Interviewer: The target is the snake venom metalloproteinase atrolysin-D, from Crotalus atrox: QQNLPQRYIELVVVADHRVFMKYNSDLNTIRTRVHEIVNFINGFYRSLNIHVSLTDLEIWSNEDQINIQSASSDTLNAFAEWRETDLLNRKSHDNAQLLTAIELDEETLGLAPLGTMCDPKLSIGIVQDHSPINLLMGVTMAHELGHNLGMEHDGKDCLRGASLCIMRPGLTKGRSYEFSDDSMHYYERFLKQYKPQCILNKP

The starting minibinder is: MTAKELEKEFDERVKKIGSGSEEEEKKKYAELVLEAIKRLRENPEDEAKSIIEMLKYLYEKIMEALENGENYFLPRFKSYK

Backbone model:
Amino acid sequence: QQNLPQRYIELVVVADHRVFMKYNSDLNTIRTRVHEIVNFINGFYRSLNIHVSLTDLEIWSNEDQINIQSASSDTLNAFAEWRETDLLNRKSHDNAQLLTAIELDEETLGLAPLGTMCDPKLSIGIVQDHSPINLLMGVTMAHELGHNLGMEHDGKDCLRGASLCIMRPGLTKGRSYEFSDDSMHYYERFLKQYKPQCILNKP
Amino acid sequence: MTAKELEKEFDERVKKIGSGSEEEEKKKYAELVLEAIKRLRENPEDEAKSIIEMLKYLYEKIMEALENGENYFLPRFKSYK
């Protein structure tokens, strides 16, 4: 862990129209919530020497730009297409995370491809706005970012000291969360194998 | 066989690829991606279409990496509950 190089993720968070409506069309509430979520994410990623910068928050205040569906794979695929063909052409960024207020099927809190950080289409995740507790939302988005960075799931009972492991396959409520040693090893392997160039630059 | 059961099976098979040259690993993974696409096309679920589209993209990226001698990590899709 002392051997991990400094990396930077330029993140765009996209809040769908359902999120806009859920928070009574209050842009400041949504902004404050997303900044707090990113603050938690940075706390988690400090141990990996990764800084996450929220370079933009795009809120779909008029209408969704994709077909948001409860089937998580359909929503992820639609978001992938839009991110590559629209967002990436307008805003320079390394990764995009969709925050949706739809209830995803099969009790799914999030979905992301593994090892795709920097990919123009698949450096993405989707995250259900499932909790008013920003810590839990931070864990969820950090989990999806972790997949993008090559991290596999931990075991369902994984602990790091007194902390719950962020890459557990399901969310367990607690007060403290950390990346496991396995997560760090997966990330180190990802860096060596893929050599993601987009996260080298200071924002 | 459900899409979830197929994902679990392929995840286990991908874990077994990791002994050989990087080029051999990419070729084996590309074969698994094509097999997954074939088996999902036999599944009438709407979600299978989106998974197939994303797998086709991954197959193209793997083949580009093989052709150009480039590195490409072997991606999978993971749900969080």
């Amino acid at each position: 862990q002392q051997n991990l190089p400094q990396r930077y993720i330029e993140l765009v968070v996209v809040a769908d129209h359902r999120v806009f409506m859920k928070y009574n069309s209050d842009l400041n509430t949504i902004r404050t919530r997303v900044h707090e979520i990113v603050n938690f994410i940075n706390g988690f990623y400090r141990s990996l020497n990764i800084h996450v910068s929220l370079t933009d928050l795009e809120i779909w205040s008029n209408e969704d730009q994709i077909n948001i569906q409860s089937a998580s794979s359909d929503t992820l695929n639609a978001f992938a297409e839009w991110r590559e063909t629209d967002l990436l052409n307008r805003k320079s960024h390394d990764n995009a995370q969709l925050l949706t207020a739809i209830e995803l099927d099969e009790e799914t809190l999030g979905l992301a491809p593994l090892g795709t950080m920097c990919d123009p289409k698949l450096s993405i995740g989707i995250v259900q706005d499932h909790s008013p507790i920003n810590l839990l939302m931070g864990v969820t988005m950090a989990h999806e970012l972790g997949h993008n960075l090559g991290m596999e799931h931990d075991g369902k009972d994984c602990l790091r000291g007194a902390s719950l492991c962020i890459m557990r396959p399901g969310l367990t409520k607690g007060r403290s969360y950390e990346f496991s040693d396995d997560s760090m090893h997966y990330y180190e392997r990802f860096l060596k194998q893929y050599k993601p160039q987009c996260i080298l630059n200071k924002p | 066989m459900t899409a979830k059961e197929l994902e679990k099976e392929f995840d286990e098979r991908v874990k077994k690829i990791g002994s050989g040259s990087e080029e051999e690993e990419k070729k084996k993974y590309a074969e698994l991606v094509l097999e997954a696409i074939k088996r999902l096309r036999e599944n009438p679920e709407d979600e299978a279409k989106s998974i197939i589209e994303m797998l086709k993209y991954l197959y193209e990226k793997i083949m580009e990496a093989l052709e150009n001698g480039e590195n490409y990590f072997l991606p999978r899709f993971k749900s969080y509950k």

Designer: All structures and binding outcomes here are computed, with no experiment behind them.

Interviewer: What does the binder mutation Arg76Phe do?

Designer: It probably makes a poorer predicted binder. This loop position keeps its backbone hydrogen bond with target Leu114, but loses its packing there and its salt bridge to target Glu152, which uncharged phenylalanine cannot form. The start remains the working design.

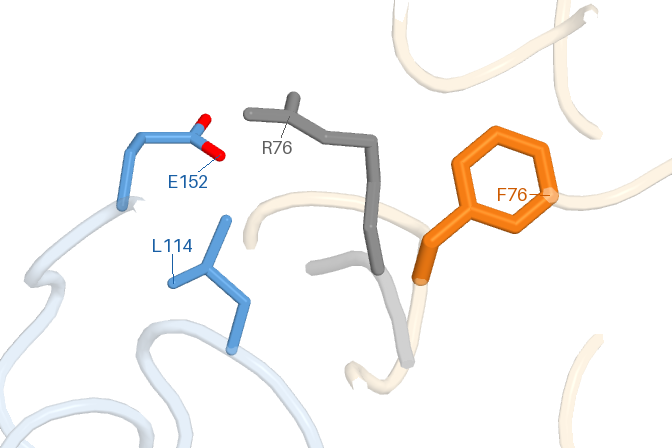
Arg76Phe beside target Leu114 and Glu152, with the old side chain gray, the new one orange and target residues blue. In every panel, a dashed line is a polar contact in that particular model; only those that persist from model to model count as bonds in the text.

Interviewer: And Asn71Ser, Arg76Met, Phe77Trp and Ser79Trp together?

Designer: That is a poorer predicted binder, with no reliable placement on the target. Beforehand, binder Asn71 touches target Gln193 and Tyr194, and binder Phe77 rests against target Leu76 and Pro113. Two tryptophans may crowd the binder's strand, but no mutation is isolated.

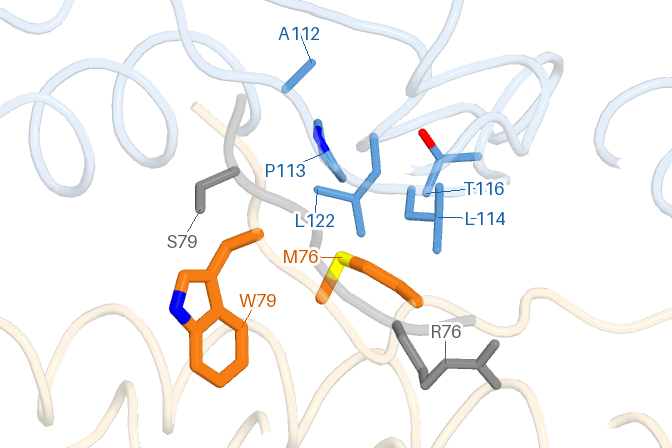
Arg76Met and Ser79Trp near target Ala112, Pro113 and Leu114, with the old binder overlaid on the new pose.

Interviewer: What about Ser50Asn, Arg76Phe, Tyr80Glu and Lys81Ile?

Designer: They give a far poorer predicted binder, whose pose is uncertain. The binder's original Tyr80 nestles among target Thr140, His143, Pro169 and Leu171, and its Lys81 pairs with target Glu106. Putting a charge where the ring sits may be costly, though all four mutations could contribute.

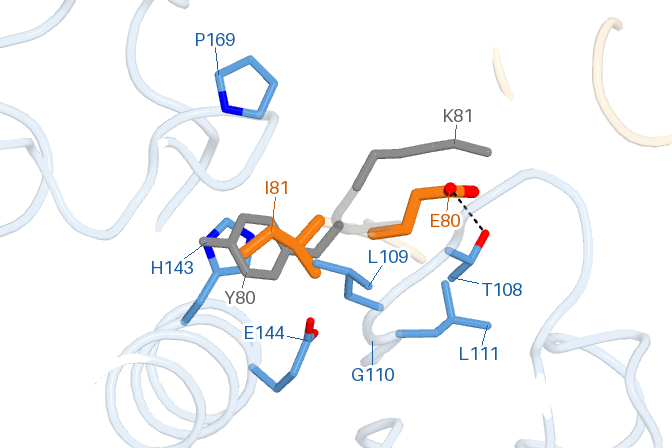
Tyr80Glu and Lys81Ile with target Thr108, His143, Glu144 and Pro169.

Interviewer: How do Phe73Pro and Lys78Glu fare?

Designer: The result is a far better predicted binder and becomes the working design. In the binder's loop, proline keeps target Gly115 and Tyr194 but gives up Phe190 and Gln193. In its strand, glutamate retains the backbone bond to target Ala112 and contact with His147, losing the Glu152 salt bridge. Proline may stiffen the loop, and an acid may suit the nearby target histidines, but their effects cannot be separated.

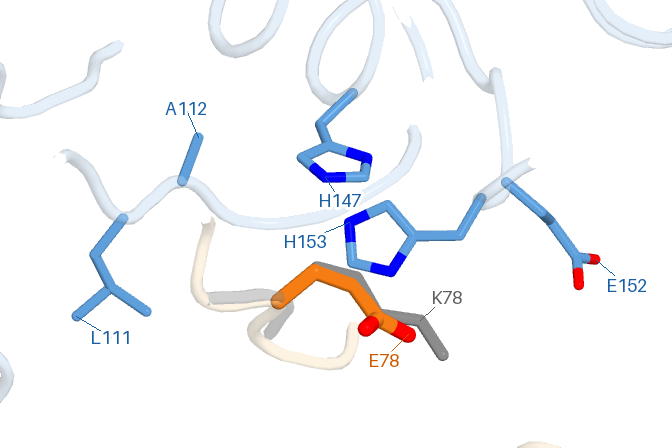
Lys78Glu among target Ala112, His147, Glu152 and His153.

Interviewer: What happens with Glu78Asp?

Designer: It yields a poorer predicted binder. Aspartate touches target His153 but loses His147 and the backbone bond to Ala112. Since the charge is unchanged, glutamate's extra reach seems to matter.

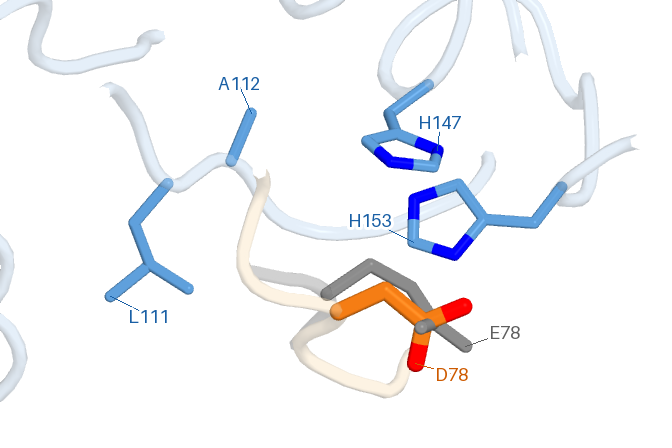
Glu78Asp with target Ala112, His147 and His153.

Interviewer: And Met54Leu, in the third helix?

Designer: This is a better predicted binder, so leucine is carried forward. Methionine contacts target Asn77, Lys121 and Leu122, while leucine keeps only Asn77. Binder Glu47 gains contacts with target Ala71 and the Ser73 backbone, so the less flexible leucine may seat the helix more favorably.

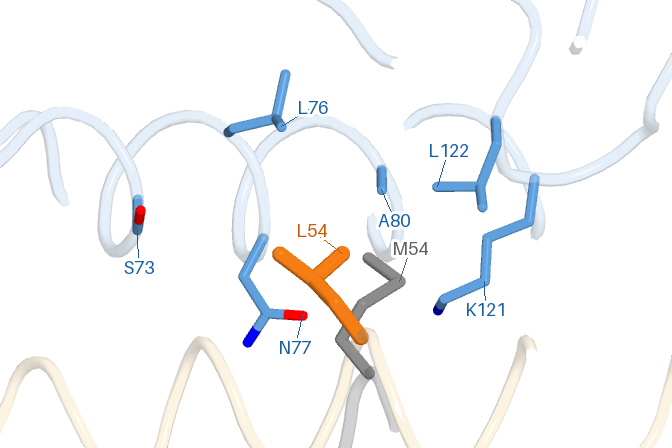
Met54Leu with target Asn77, Lys121 and Leu122.

Interviewer: What comes of Leu58Tyr with Arg76Phe?

Designer: A far poorer predicted binder. Tyrosine touches target Leu122 as leucine does, while phenylalanine swaps the salt bridge to target Glu152 for packing against it and Leu114. Binder Glu47 also loses its new contacts, perhaps because the bulkier tyrosine shifts their shared helix, but either mutation may be responsible.

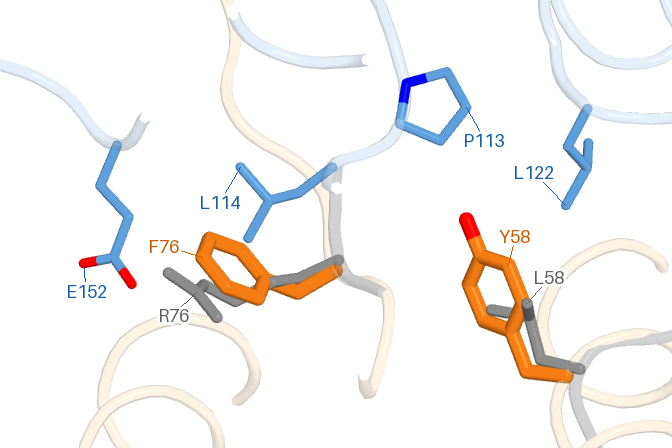
Arg76Phe and Leu58Tyr with target Leu114, Leu122 and Glu152.

Interviewer: This round combines Glu25Asp, Glu53Ser, Arg76Gly and Lys81Gln. How does it compare?

Designer: It is a much poorer predicted binder. Serine gains a hydrogen bond to target Asn77, and binder position 25 has no lasting contact either way. The two loop mutations remove salt bridges to target Glu152 and Glu106, which, along with glycine's flexibility, could explain the drop.

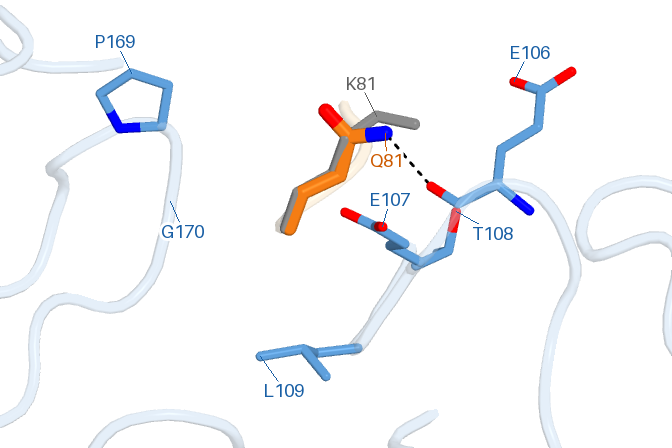
Lys81Gln near target Glu106, Thr108 and Pro169.

Interviewer: And Glu7Leu, Glu22Asp, Glu53Gly and Arg76Tyr?

Designer: Predicted binding is about the same, and none is kept. The first three positions have little or no target contact. Tyrosine loses the salt bridge to target Glu152 but leans on Leu114, so that bridge appears dispensable in some combinations.

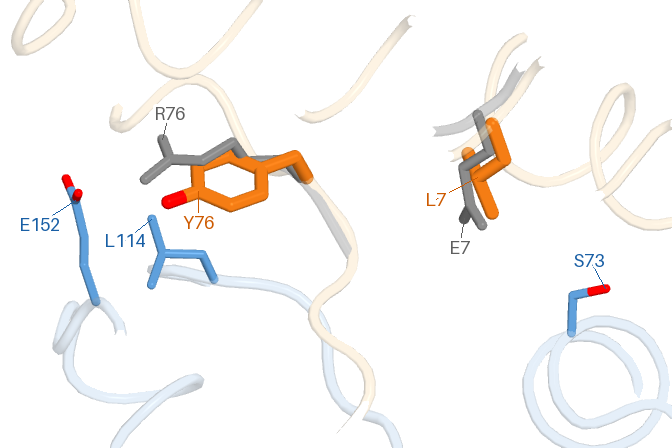
Arg76Tyr and Glu7Leu with target Ser73, Leu114 and Glu152.

Interviewer: What does Asp11Asn do in the first helix?

Designer: It makes a poorer predicted binder. Neither side chain holds a target contact, so the cause is unclear. Elsewhere, target Glu106 switches its salt bridge from binder Lys81 to binder Lys4.

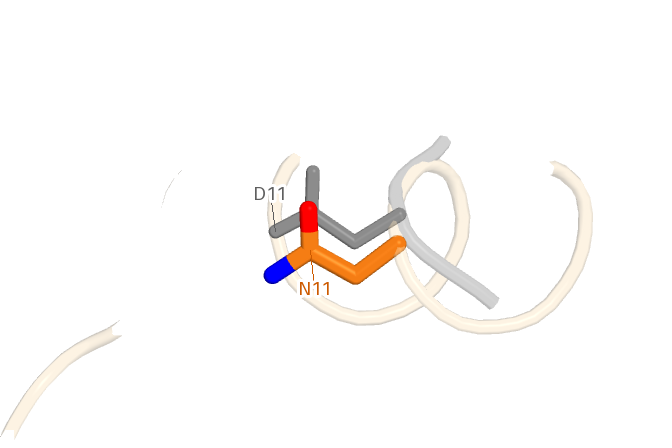
Asp11Asn, with no target residue near enough to draw.

Interviewer: Suppose Asp11Asn comes with Glu53Ser?

Designer: Then predicted binding roughly matches the working design, which stays. In the third helix, glutamate only grazes target Asn77, whereas serine's hydroxyl forms a hydrogen bond with it. That may offset the cost of Asp11Asn.

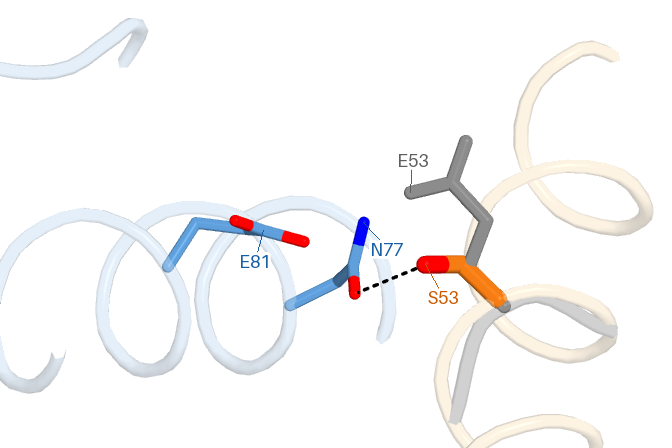
Glu53Ser with target Asn77 and Glu81.

Interviewer: What about Pro73Lys?

Designer: The variant is a far poorer predicted binder. Proline tucks against target Gly115 and Tyr194, but with lysine no dependable pose emerges. Both lysine and phenylalanine are larger and leave the backbone freer, so this loop may favor a compact, rigid residue.

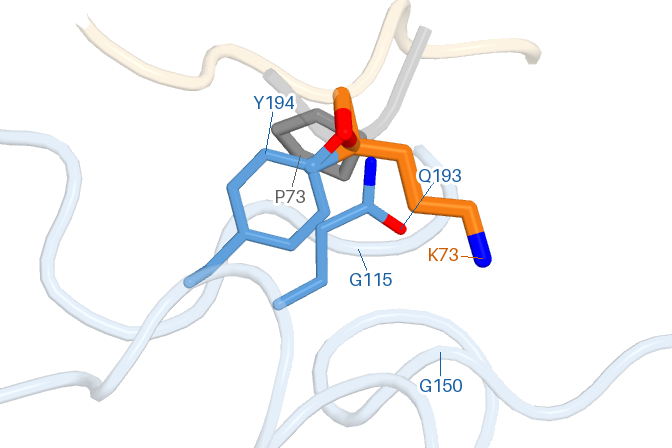
Pro73Lys near target Gly115, Gln193 and Tyr194.

Interviewer: And Glu53Ser with Leu66Ile?

Designer: They leave predicted binding essentially unchanged and are not adopted. Serine again bonds to target Asn77, while binder position 66, further along the helix, has no stable contact before or after. An added hydrogen bond need not bring a gain.

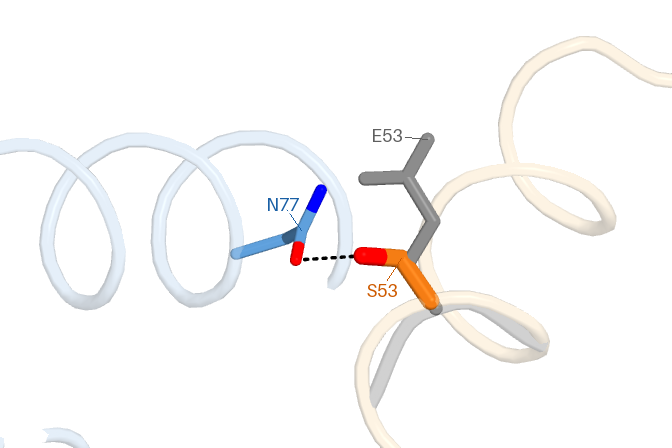
Glu53Ser beside target Asn77.

Interviewer: How about Glu47Asn, Tyr57Met, Asn71Phe and Ser79Gln?

Designer: Together they make a far poorer predicted binder, too uncertainly placed to assign contacts. In the working design, Glu47 hydrogen-bonds to target Ser73, binder Tyr57 to target Asp119, and binder Asn71 to target Gln193. Methionine and phenylalanine lack the polar groups they replace, which is a plausible but unisolated cause.

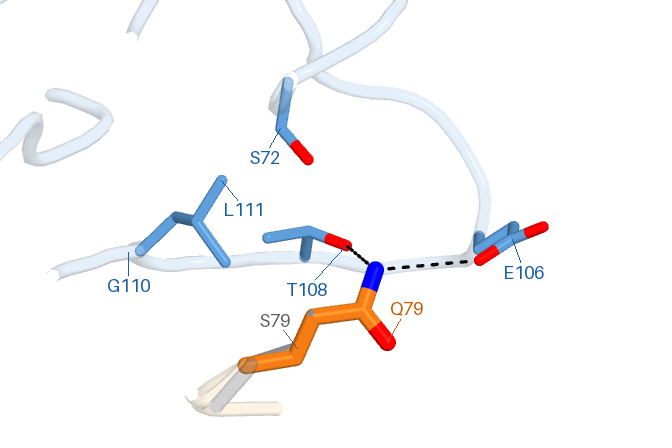
Ser79Gln with target Thr108, Gly110 and Leu111.

Interviewer: What do Glu7Leu, Ser21Thr, Glu53Ser and Leu66Ile give?

Designer: A better predicted binder, and all four join the working design. Threonine gives its loop position a new contact with target Gln193, serine bonds to target Asn77, and binder position 7 still only brushes target Ser73. Because Glu53Ser with Leu66Ile is neutral, the gain seems to need at least one of the other two, possibly through threonine's added methyl group.

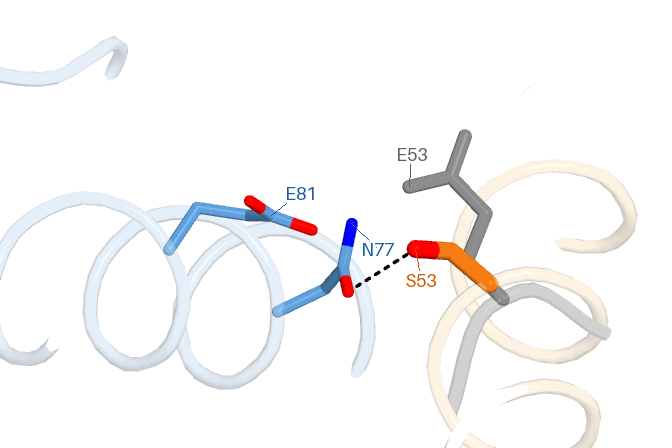
Glu53Ser alongside target Asn77 and Glu81.

Interviewer: And Lys81His, at the binder's C-terminus?

Designer: It is a comparable predicted binder, so lysine stays. Histidine loses the salt bridge to target Glu106, but keeps the bonds to the target backbone, adds one at Glu107 and touches Thr108. These changes may balance out.

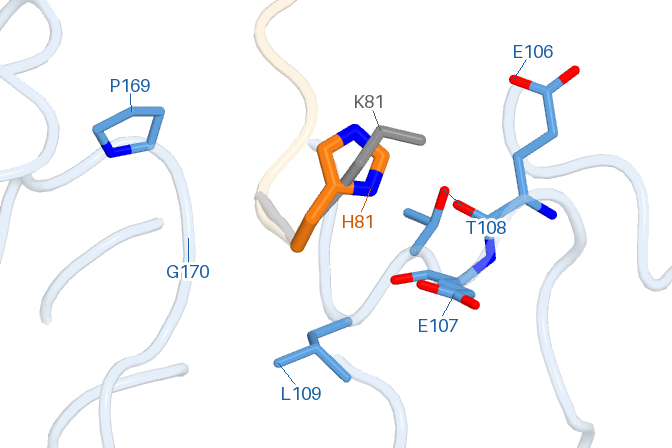
Lys81His with target Glu106, Glu107, Thr108 and Pro169.

Interviewer: What about Lys81Arg?

Designer: Predicted binding hardly moves, and the working design stands. Arginine, also long and positive, reproduces lysine's salt bridge to target Glu106 and its bonds to the backbone of target Glu106 and Pro169.

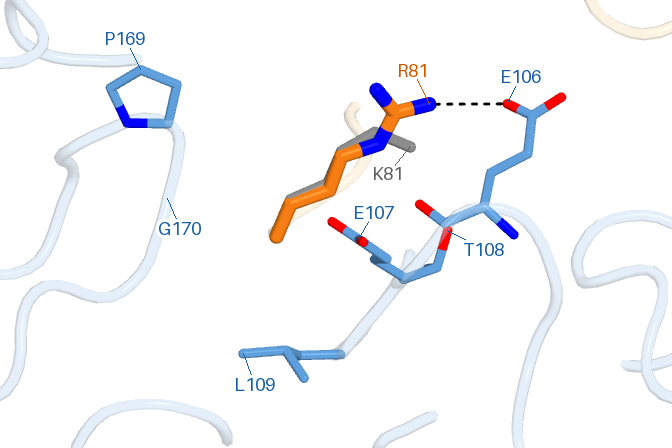
Lys81Arg with target Glu106 and Pro169.

Interviewer: And Asp46Arg with Leu54Thr?

Designer: That pair produces a poorer predicted binder. Arginine loses aspartate's faint contact with target Asp74. Threonine adds a hydrogen bond to target Asn77 and touches Leu122, yet binder Glu47 stops packing against target Ala71, Ser73 and Asp74. Threonine suits helices less well than leucine or methionine and may unsettle this one, though the charge reversal could also matter.

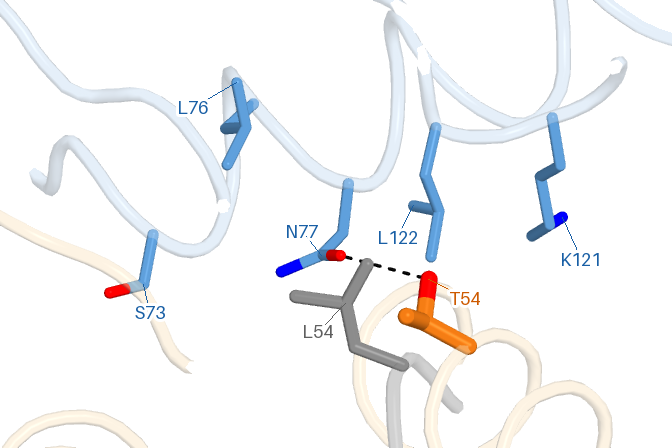
Leu54Thr with target Ser73, Asn77 and Leu122.

Interviewer: Which design comes out best overall?

Designer: The one carrying Glu7Leu, Ser21Thr, Glu53Ser, Met54Leu, Leu66Ile, Phe73Pro and Lys78Glu, a far better predicted binder than the start: MTAKELLKEFDERVKKIGSGTEEEEKKKYAELVLEAIKRLRENPEDEAKSIISLLKYLYEKIMEAIENGENYPLPRFESYK

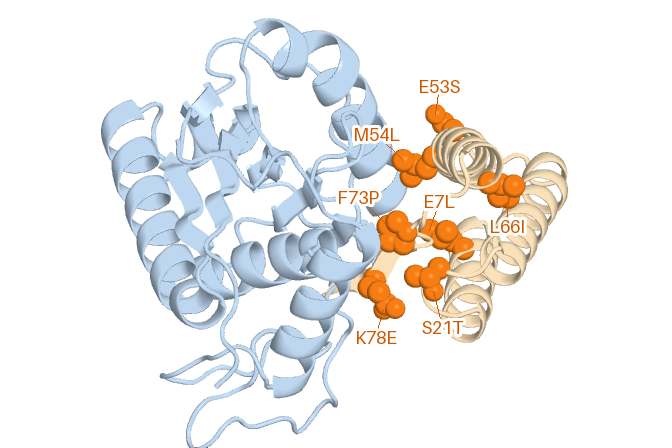
The whole final complex, with the target pale blue, the binder pale orange and side chains that differ from the start as orange spheres.

Interviewer: So what does this target want from a binder?

Designer: The predictions favor a strand that pairs with the backbone of target Leu109 and Gly110. It sets binder Tyr80 against target His143 and Leu171, and binder Phe77 against target Leu76 and Pro113, although neither ring is tested alone. At binder position 78 they favor glutamate, which reaches target His147 and His153.

In the binder's loops, they favor proline at 73 and, less firmly, arginine at 76 opposite target Glu152, while binder position 81 accepts lysine, arginine or histidine. On the third helix, leucine is preferred at 54 against target Asn77, with binder Glu47, Tyr57 and Leu58 covering target Ser73, Asp119 and Leu122.

The clearest things to avoid in the binder are lysine at 73, the shorter acid at 78 and Asp11Asn alone. Replacing several contacting side chains at once also tends to give a poorer predicted binder.